Interviewer: What is the target?

Designer: It is a secretion system C-terminal sorting domain-containing protein from an unclassified Pedobacter, possibly just one domain of it. The binder is an antibody Fv.

Interviewer: The target sequence is MATANKNLITTQSELGTDGLITERGIKAYPNPLKETLNVSWGSPDKIFLKSLDVYSVGGNRVFSMSYKPDERQATITFQQLPPGTYLLVGRYSDSKTETIKLIKY

The starting antibody is VH: EVQLLESGGGVVQPGGSLRLSCAASGFTLDNQILNWVRQAPGRGLEWVSAINLIFDVTYYADSVKGRFTISRDNSKNTLYLQMNSLRAEDTAVYYCAKREKFDVDDDFYYAIHYWGQGTLVTVSS VL: DIVMTQSPLSLPVTPGEPASISCRSSQSLVTSNGNSFLDWYLQKPGQSPQLLIYLVSNRASGVPDRFSGSGSGTDFTLKISRVEAEDVGVYYCMQIWQEPYTFGQGTRLEIK

Where is the site?

Designer: It centers on the target's Val57 to Arg61 loop, with neighboring strands and the loop around Pro82. H: and L: mark the antibody's heavy and light chains, each numbered sequentially, and unprefixed residues are the target's. All structures and outcomes here are model predictions, so experiments might tell a different story.

Interviewer: The first trial puts aspartate in place of H:Phe55, in CDR-H2. What happens?

Designer: Predicted binding is sharply reduced. The phenylalanine rests against Tyr55, Leu87, Val89 and Thr99, and the model cannot reliably place the variant. A small charged group probably suits this largely hydrophobic patch poorly.

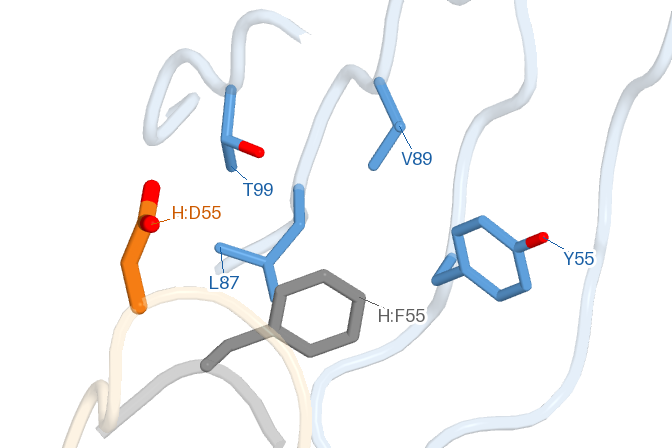
Aspartate in place of H:Phe55 near Tyr55, Leu87, Val89 and Thr99, with the old side chain gray, the new one orange and target residues blue. These views use one predicted model apiece and draw its polar contacts as dashes; the description keeps to bonds found in a majority of the models.

Interviewer: What about arginine in place of both H:Thr58 in CDR-H2 and L:Ile96 in CDR-L3?

Designer: The pair is predicted to be strongly deleterious. The threonine has no stable contact and the isoleucine only grazes Asn60, yet the variant's placement becomes uncertain. Added bulk or charge may be responsible, at either position.

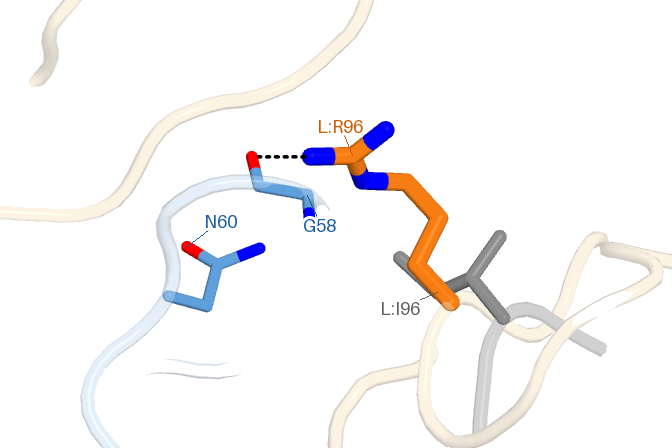
Arginine in place of L:Ile96, with Gly58 and Asn60.

Interviewer: And glycine in place of H:Asn31, in CDR-H1?

Designer: That is predicted to be neutral. Neither residue steadily engages the target, and the asparagine stays.

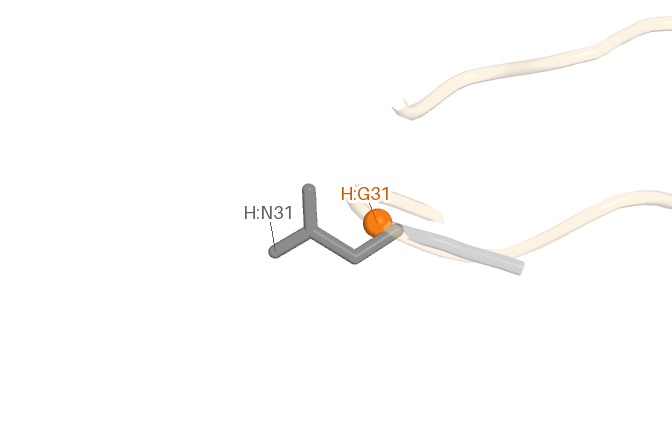
Glycine in place of H:Asn31, with no target residue near enough to draw.

Interviewer: Take histidine in place of H:Ile33, glutamine in place of H:Asp106 and aspartate in place of L:Trp97.

Designer: This variant is much less likely to bind, by the model. In CDR-H1 the isoleucine brushes Gly58 and Gly59, in CDR-H3 the aspartate brushes Arg61, and in CDR-L3 the tryptophan covers Leu81 and Pro82. No dependable complex emerges afterward. Trading that nonpolar cover for a charge is a plausible cause, though it isn't isolated.

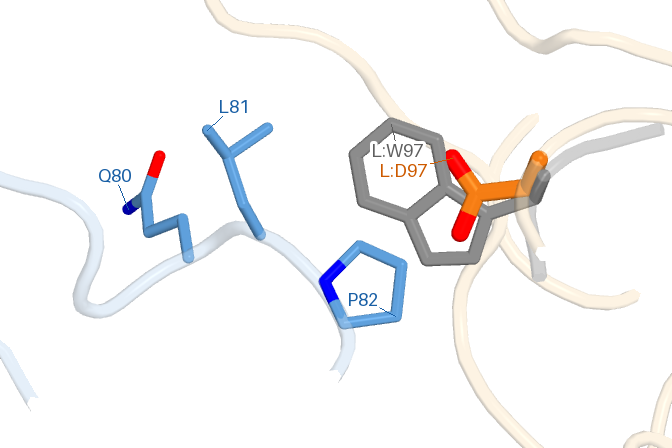
Aspartate in place of L:Trp97, overlaid on the earlier pose with Gln80, Leu81 and Pro82.

Interviewer: How does lysine in place of H:His113 fare?

Designer: Predicted binding is essentially unchanged. This CDR-H3 position has no lasting target contact with either side chain, so the charge presumably matters little. The histidine stays.

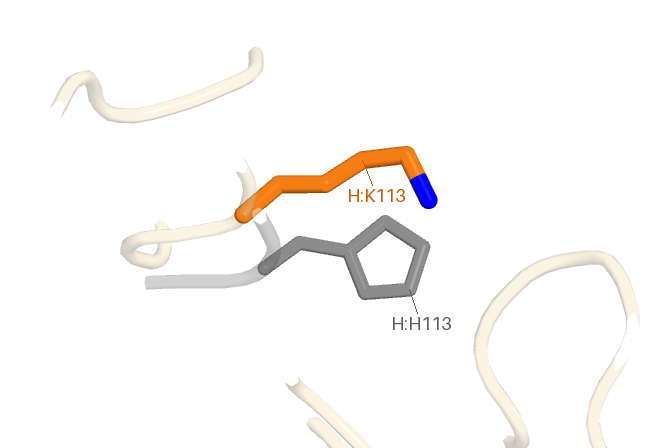
Lysine in place of H:His113, with no target residue near enough to draw.

Interviewer: And tyrosine in place of H:Asp56?

Designer: It is predicted to be neutral and isn't kept. Although it adjoins H:Phe55 in CDR-H2, neither the acid nor the ring settles against the target.

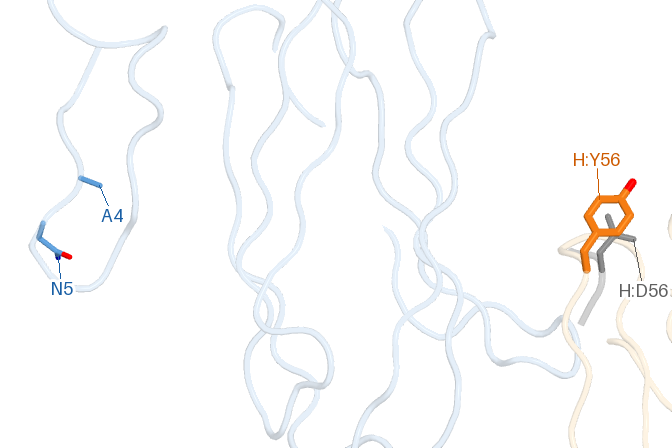
Tyrosine in place of H:Asp56, with Ala4 and Asn5.

Interviewer: What about lysine in place of H:Arg99, with valine in place of both L:Thr31 and L:Ile96?

Designer: Predicted binding is improved, making this the best design so far. In CDR-H3, lysine keeps arginine's hydrogen bond to the Gly58 backbone, without the packing. In CDR-L1, L:Val31 lightly touches Val62, where threonine had no steady contact, while L:Val96 loses the slight contact with Asn60. Elsewhere, L:Ser32 gains a hydrogen bond to the Val62 backbone, and L:Glu99 eases away from Val57. The changes carry forward together, and none can take sole credit.

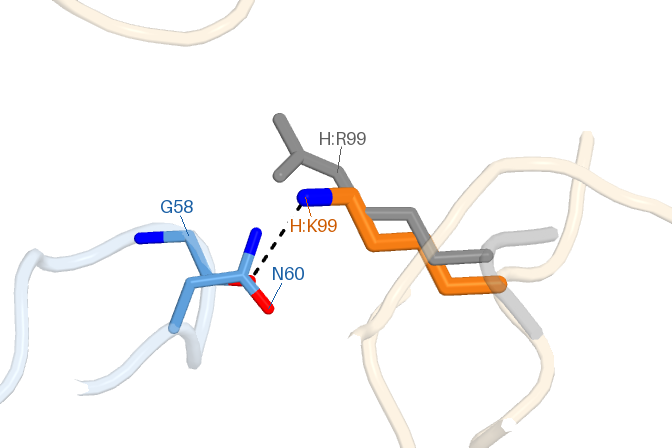
Lysine in place of H:Arg99, with Gly58 and Asn60.

Interviewer: On that background, what does glycine in place of H:Asn31 do?

Designer: Again it is predicted to be neutral. The position still makes no steady contact, and although L:Glu99 returns to Val57, the change isn't adopted.

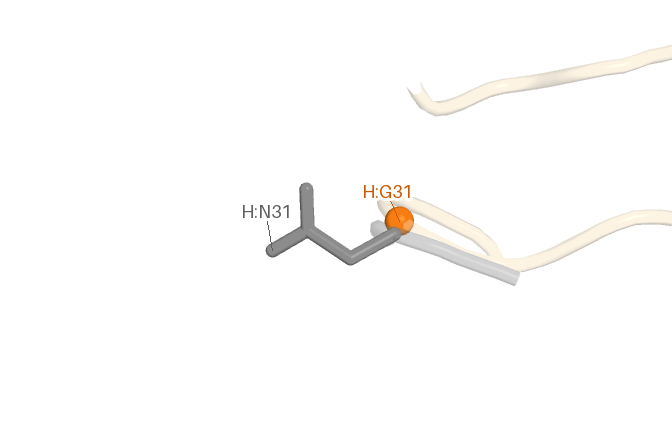
Glycine in place of H:Asn31, with no target residue within drawing range.

Interviewer: And phenylalanine in place of L:Trp97?

Designer: Predicted binding is about unchanged. Both rings lie against Pro82, and L:Glu99 again meets Val57. A smaller aromatic seems sufficient for the proline, but tryptophan stays.

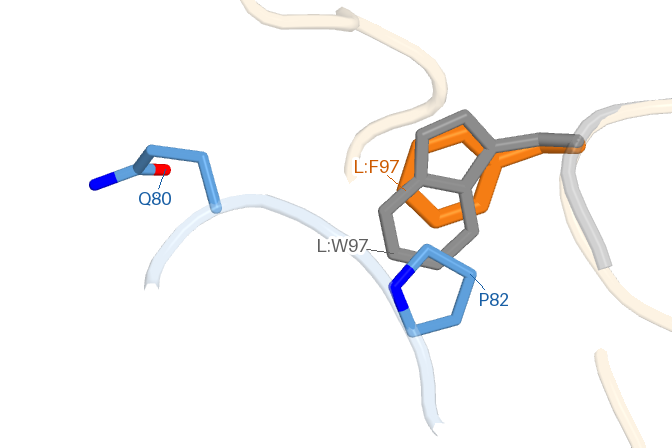
Phenylalanine in place of L:Trp97 beside Gln80 and Pro82, with the old binder overlaid on the new pose.

Interviewer: Consider phenylalanine in place of H:Tyr110, with leucine in place of both L:Phe37 and L:Tyr101.

Designer: Together they are predicted to be severely deleterious. Beforehand, H:Tyr110 in CDR-H3 lies on Gly59 and hydrogen-bonds through its backbone to Asn60. L:Phe37 in CDR-L1 covers Asn60 and Val62, and L:Tyr101 in CDR-L3 hydrogen-bonds to the Gly58 backbone. The variant has no trustworthy placement. All of these border the central loop, so blame can't be assigned.

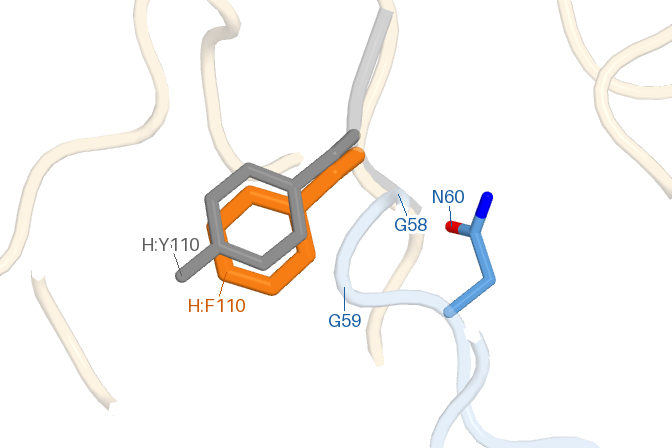
Phenylalanine in place of H:Tyr110, with Gly58, Gly59 and Asn60.

Interviewer: What about arginine in place of H:Tyr109, in CDR-H3?

Designer: By the model, it is far less likely to bind. Arginine still lies against Asn60, as tyrosine does, but brings positive charge close to Arg61, which suggests repulsion. H:Asp106 gains a backbone hydrogen bond to Arg61, while H:Phe55 loses Val89 and L:Ser32 loses its bond to Val62.

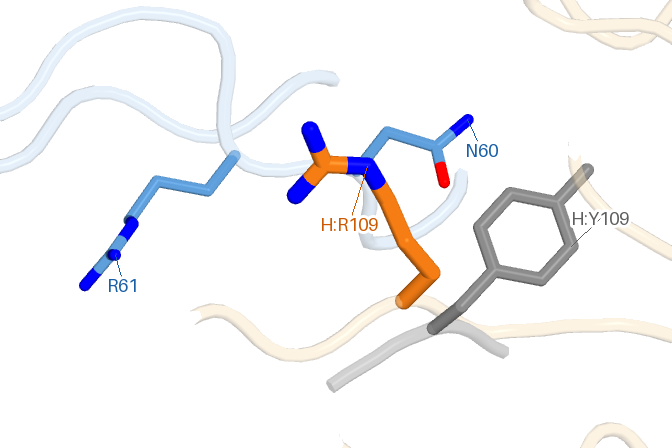
Arginine in place of H:Tyr109, with Asn60 and Arg61.

Interviewer: And valine in place of L:Ser32, with methionine in place of L:Glu99?

Designer: Predicted binding is greatly reduced. Valine trades the Val62 hydrogen bond for contact with Phe63. Methionine, in CDR-L3, presses on Val57, where glutamate only skims Val57, Gly84 and Thr85. The pose shifts: H:Phe55 leaves Val89 and Thr99 and reaches Val57, H:Val57 meets Thr85, and H:Tyr59 moves its hydrogen bond from the backbone of Val57 to that of Thr85. The new nonpolar contacts may come at the cost of a better overall fit.

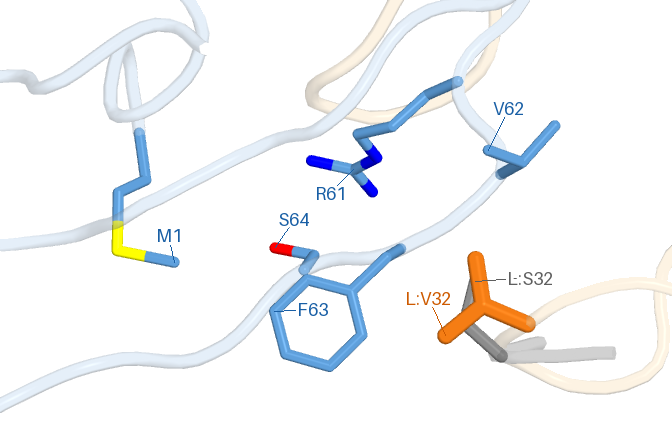
Valine in place of L:Ser32, with Met1, Arg61, Val62, Phe63 and Ser64.

Interviewer: How about phenylalanine in place of H:Asp107, in CDR-H3?

Designer: It is predicted to be highly deleterious. Aspartate forms a salt bridge with Arg61, which the ring merely grazes, and neighboring H:Phe108 loses contact with Tyr55. The lost charge pairing is the likely reason.

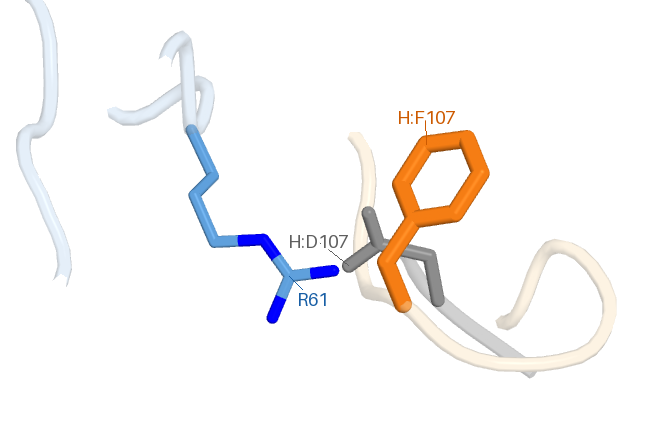
Phenylalanine in place of H:Asp107, with Arg61.

Interviewer: Take leucine in place of L:Val30 and alanine in place of L:Ser32, both in CDR-L1.

Designer: The pair is predicted to be beneficial, and both enter the best design so far. Neither new residue steadily contacts the target, nor did the valine, and serine's bond to Val62 disappears. The contacts don't explain the gain, but that bond appears dispensable.

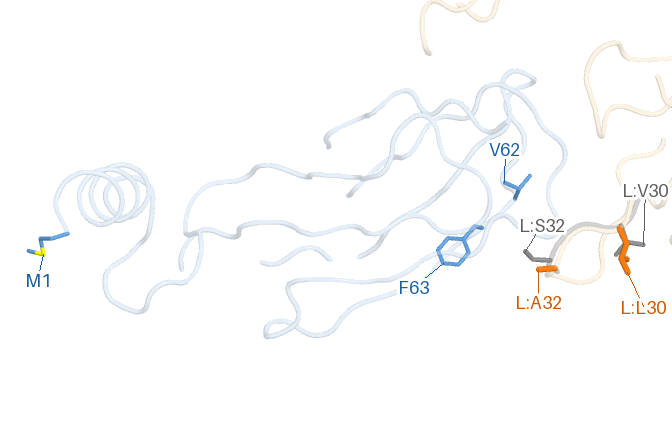
Alanine in place of L:Ser32 and leucine in place of L:Val30, with Met1, Val62 and Phe63.

Interviewer: And proline in place of L:Tyr101?

Designer: This variant is more likely to bind, by the model, and becomes the best design so far. Tyrosine's hydrogen bond to Gly58 goes, and proline makes no steady contact. It might favorably constrain CDR-L3, but the contacts offer no explanation.

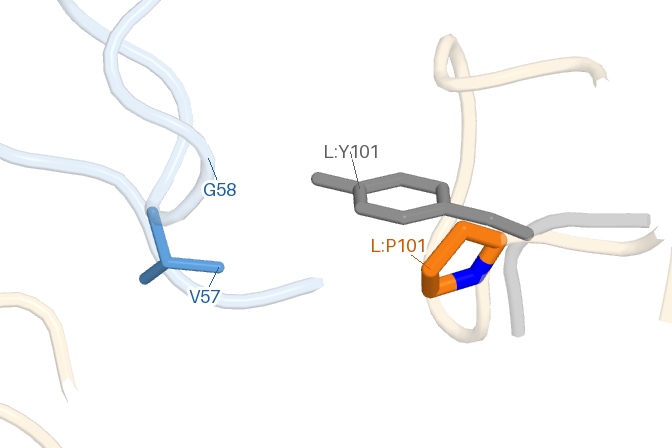
Proline in place of L:Tyr101, with Val57 and Gly58.

Interviewer: What about tyrosine in place of H:Lys99, glutamate in place of H:Asp107 and leucine in place of H:Phe108?

Designer: Predicted binding is drastically reduced. The original CDR-H3 residues hold the Gly58 backbone, Arg61 and Tyr55, respectively, and the variant cannot be placed with confidence. Keeping a negative charge isn't enough here, though any of these changes could be responsible.

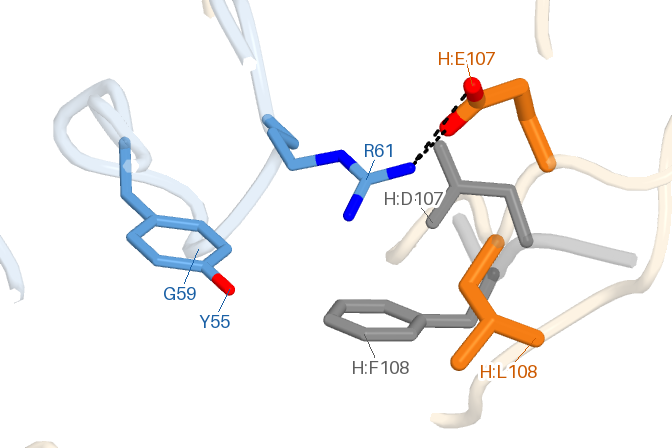
Leucine in place of H:Phe108 and glutamate in place of H:Asp107, with Tyr55, Gly59 and Arg61.

Interviewer: And histidine in place of H:Tyr110?

Designer: That is predicted to be neutral, so tyrosine stays. Histidine preserves the Gly59 packing and the backbone bond to Asn60, and adds a hydrogen bond to the Gly59 backbone. Losing the contacts of H:Phe108 with Tyr55 and L:Glu99 with Gly84 may offset that.

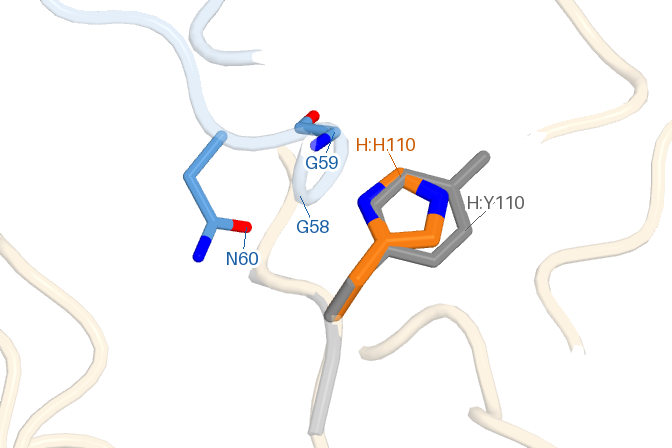
Histidine in place of H:Tyr110, with Gly58, Gly59 and Asn60.

Interviewer: Which design is best overall?

Designer: The one carrying H:Lys99, L:Leu30, L:Val31, L:Ala32, L:Val96 and L:Pro101. Its predicted binding is greatly improved over the start, with a confidently modelled interface. Its sequence is VH: EVQLLESGGGVVQPGGSLRLSCAASGFTLDNQILNWVRQAPGRGLEWVSAINLIFDVTYYADSVKGRFTISRDNSKNTLYLQMNSLRAEDTAVYYCAKKEKFDVDDDFYYAIHYWGQGTLVTVSS VL: DIVMTQSPLSLPVTPGEPASISCRSSQSLLVANGNSFLDWYLQKPGQSPQLLIYLVSNRASGVPDRFSGSGSGTDFTLKISRVEAEDVGVYYCMQVWQEPPTFGQGTRLEIK

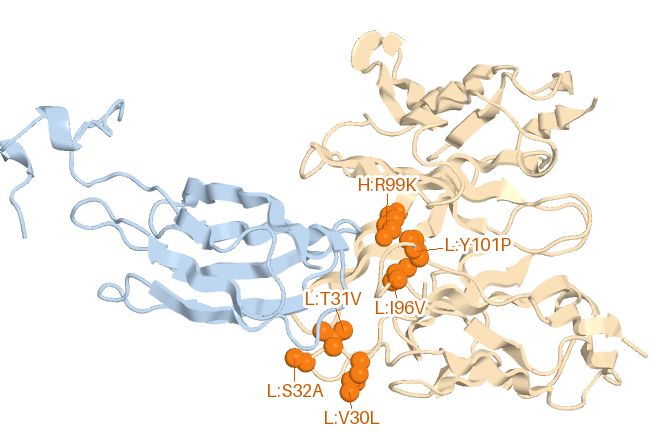
The final complex, with the target pale blue, the binder pale orange and side chains that differ from the start as orange spheres.

Interviewer: So what does this target want from a binder?

Designer: The predictions favor a hydrophobic ring at H:Phe55 over the Leu87 and Val89 patch, and a negative charge at H:Asp107 facing Arg61. The central loop offers backbone hydrogen bonds, taken by H:Asn52 at Val57, H:Lys99 at Gly58 and H:Tyr110 at Asn60. H:Val57 and H:Tyr59 cover Val57, while the rings of H:Phe108, H:Tyr109 and L:Phe37 meet Tyr55, Asn60 and Val62. Pro82 accepts tryptophan or phenylalanine at L:97, with L:Gln98 alongside and L:Glu99 bonding to the Thr85 backbone. Histidine serves about as well as tyrosine at H:110, and proline is preferred to tyrosine at L:101.

The predictions argue against an acid on the hydrophobic patch, positive charge beside Arg61 and giving up the salt bridge. They also counsel caution about replacing several contact residues around the central loop at once.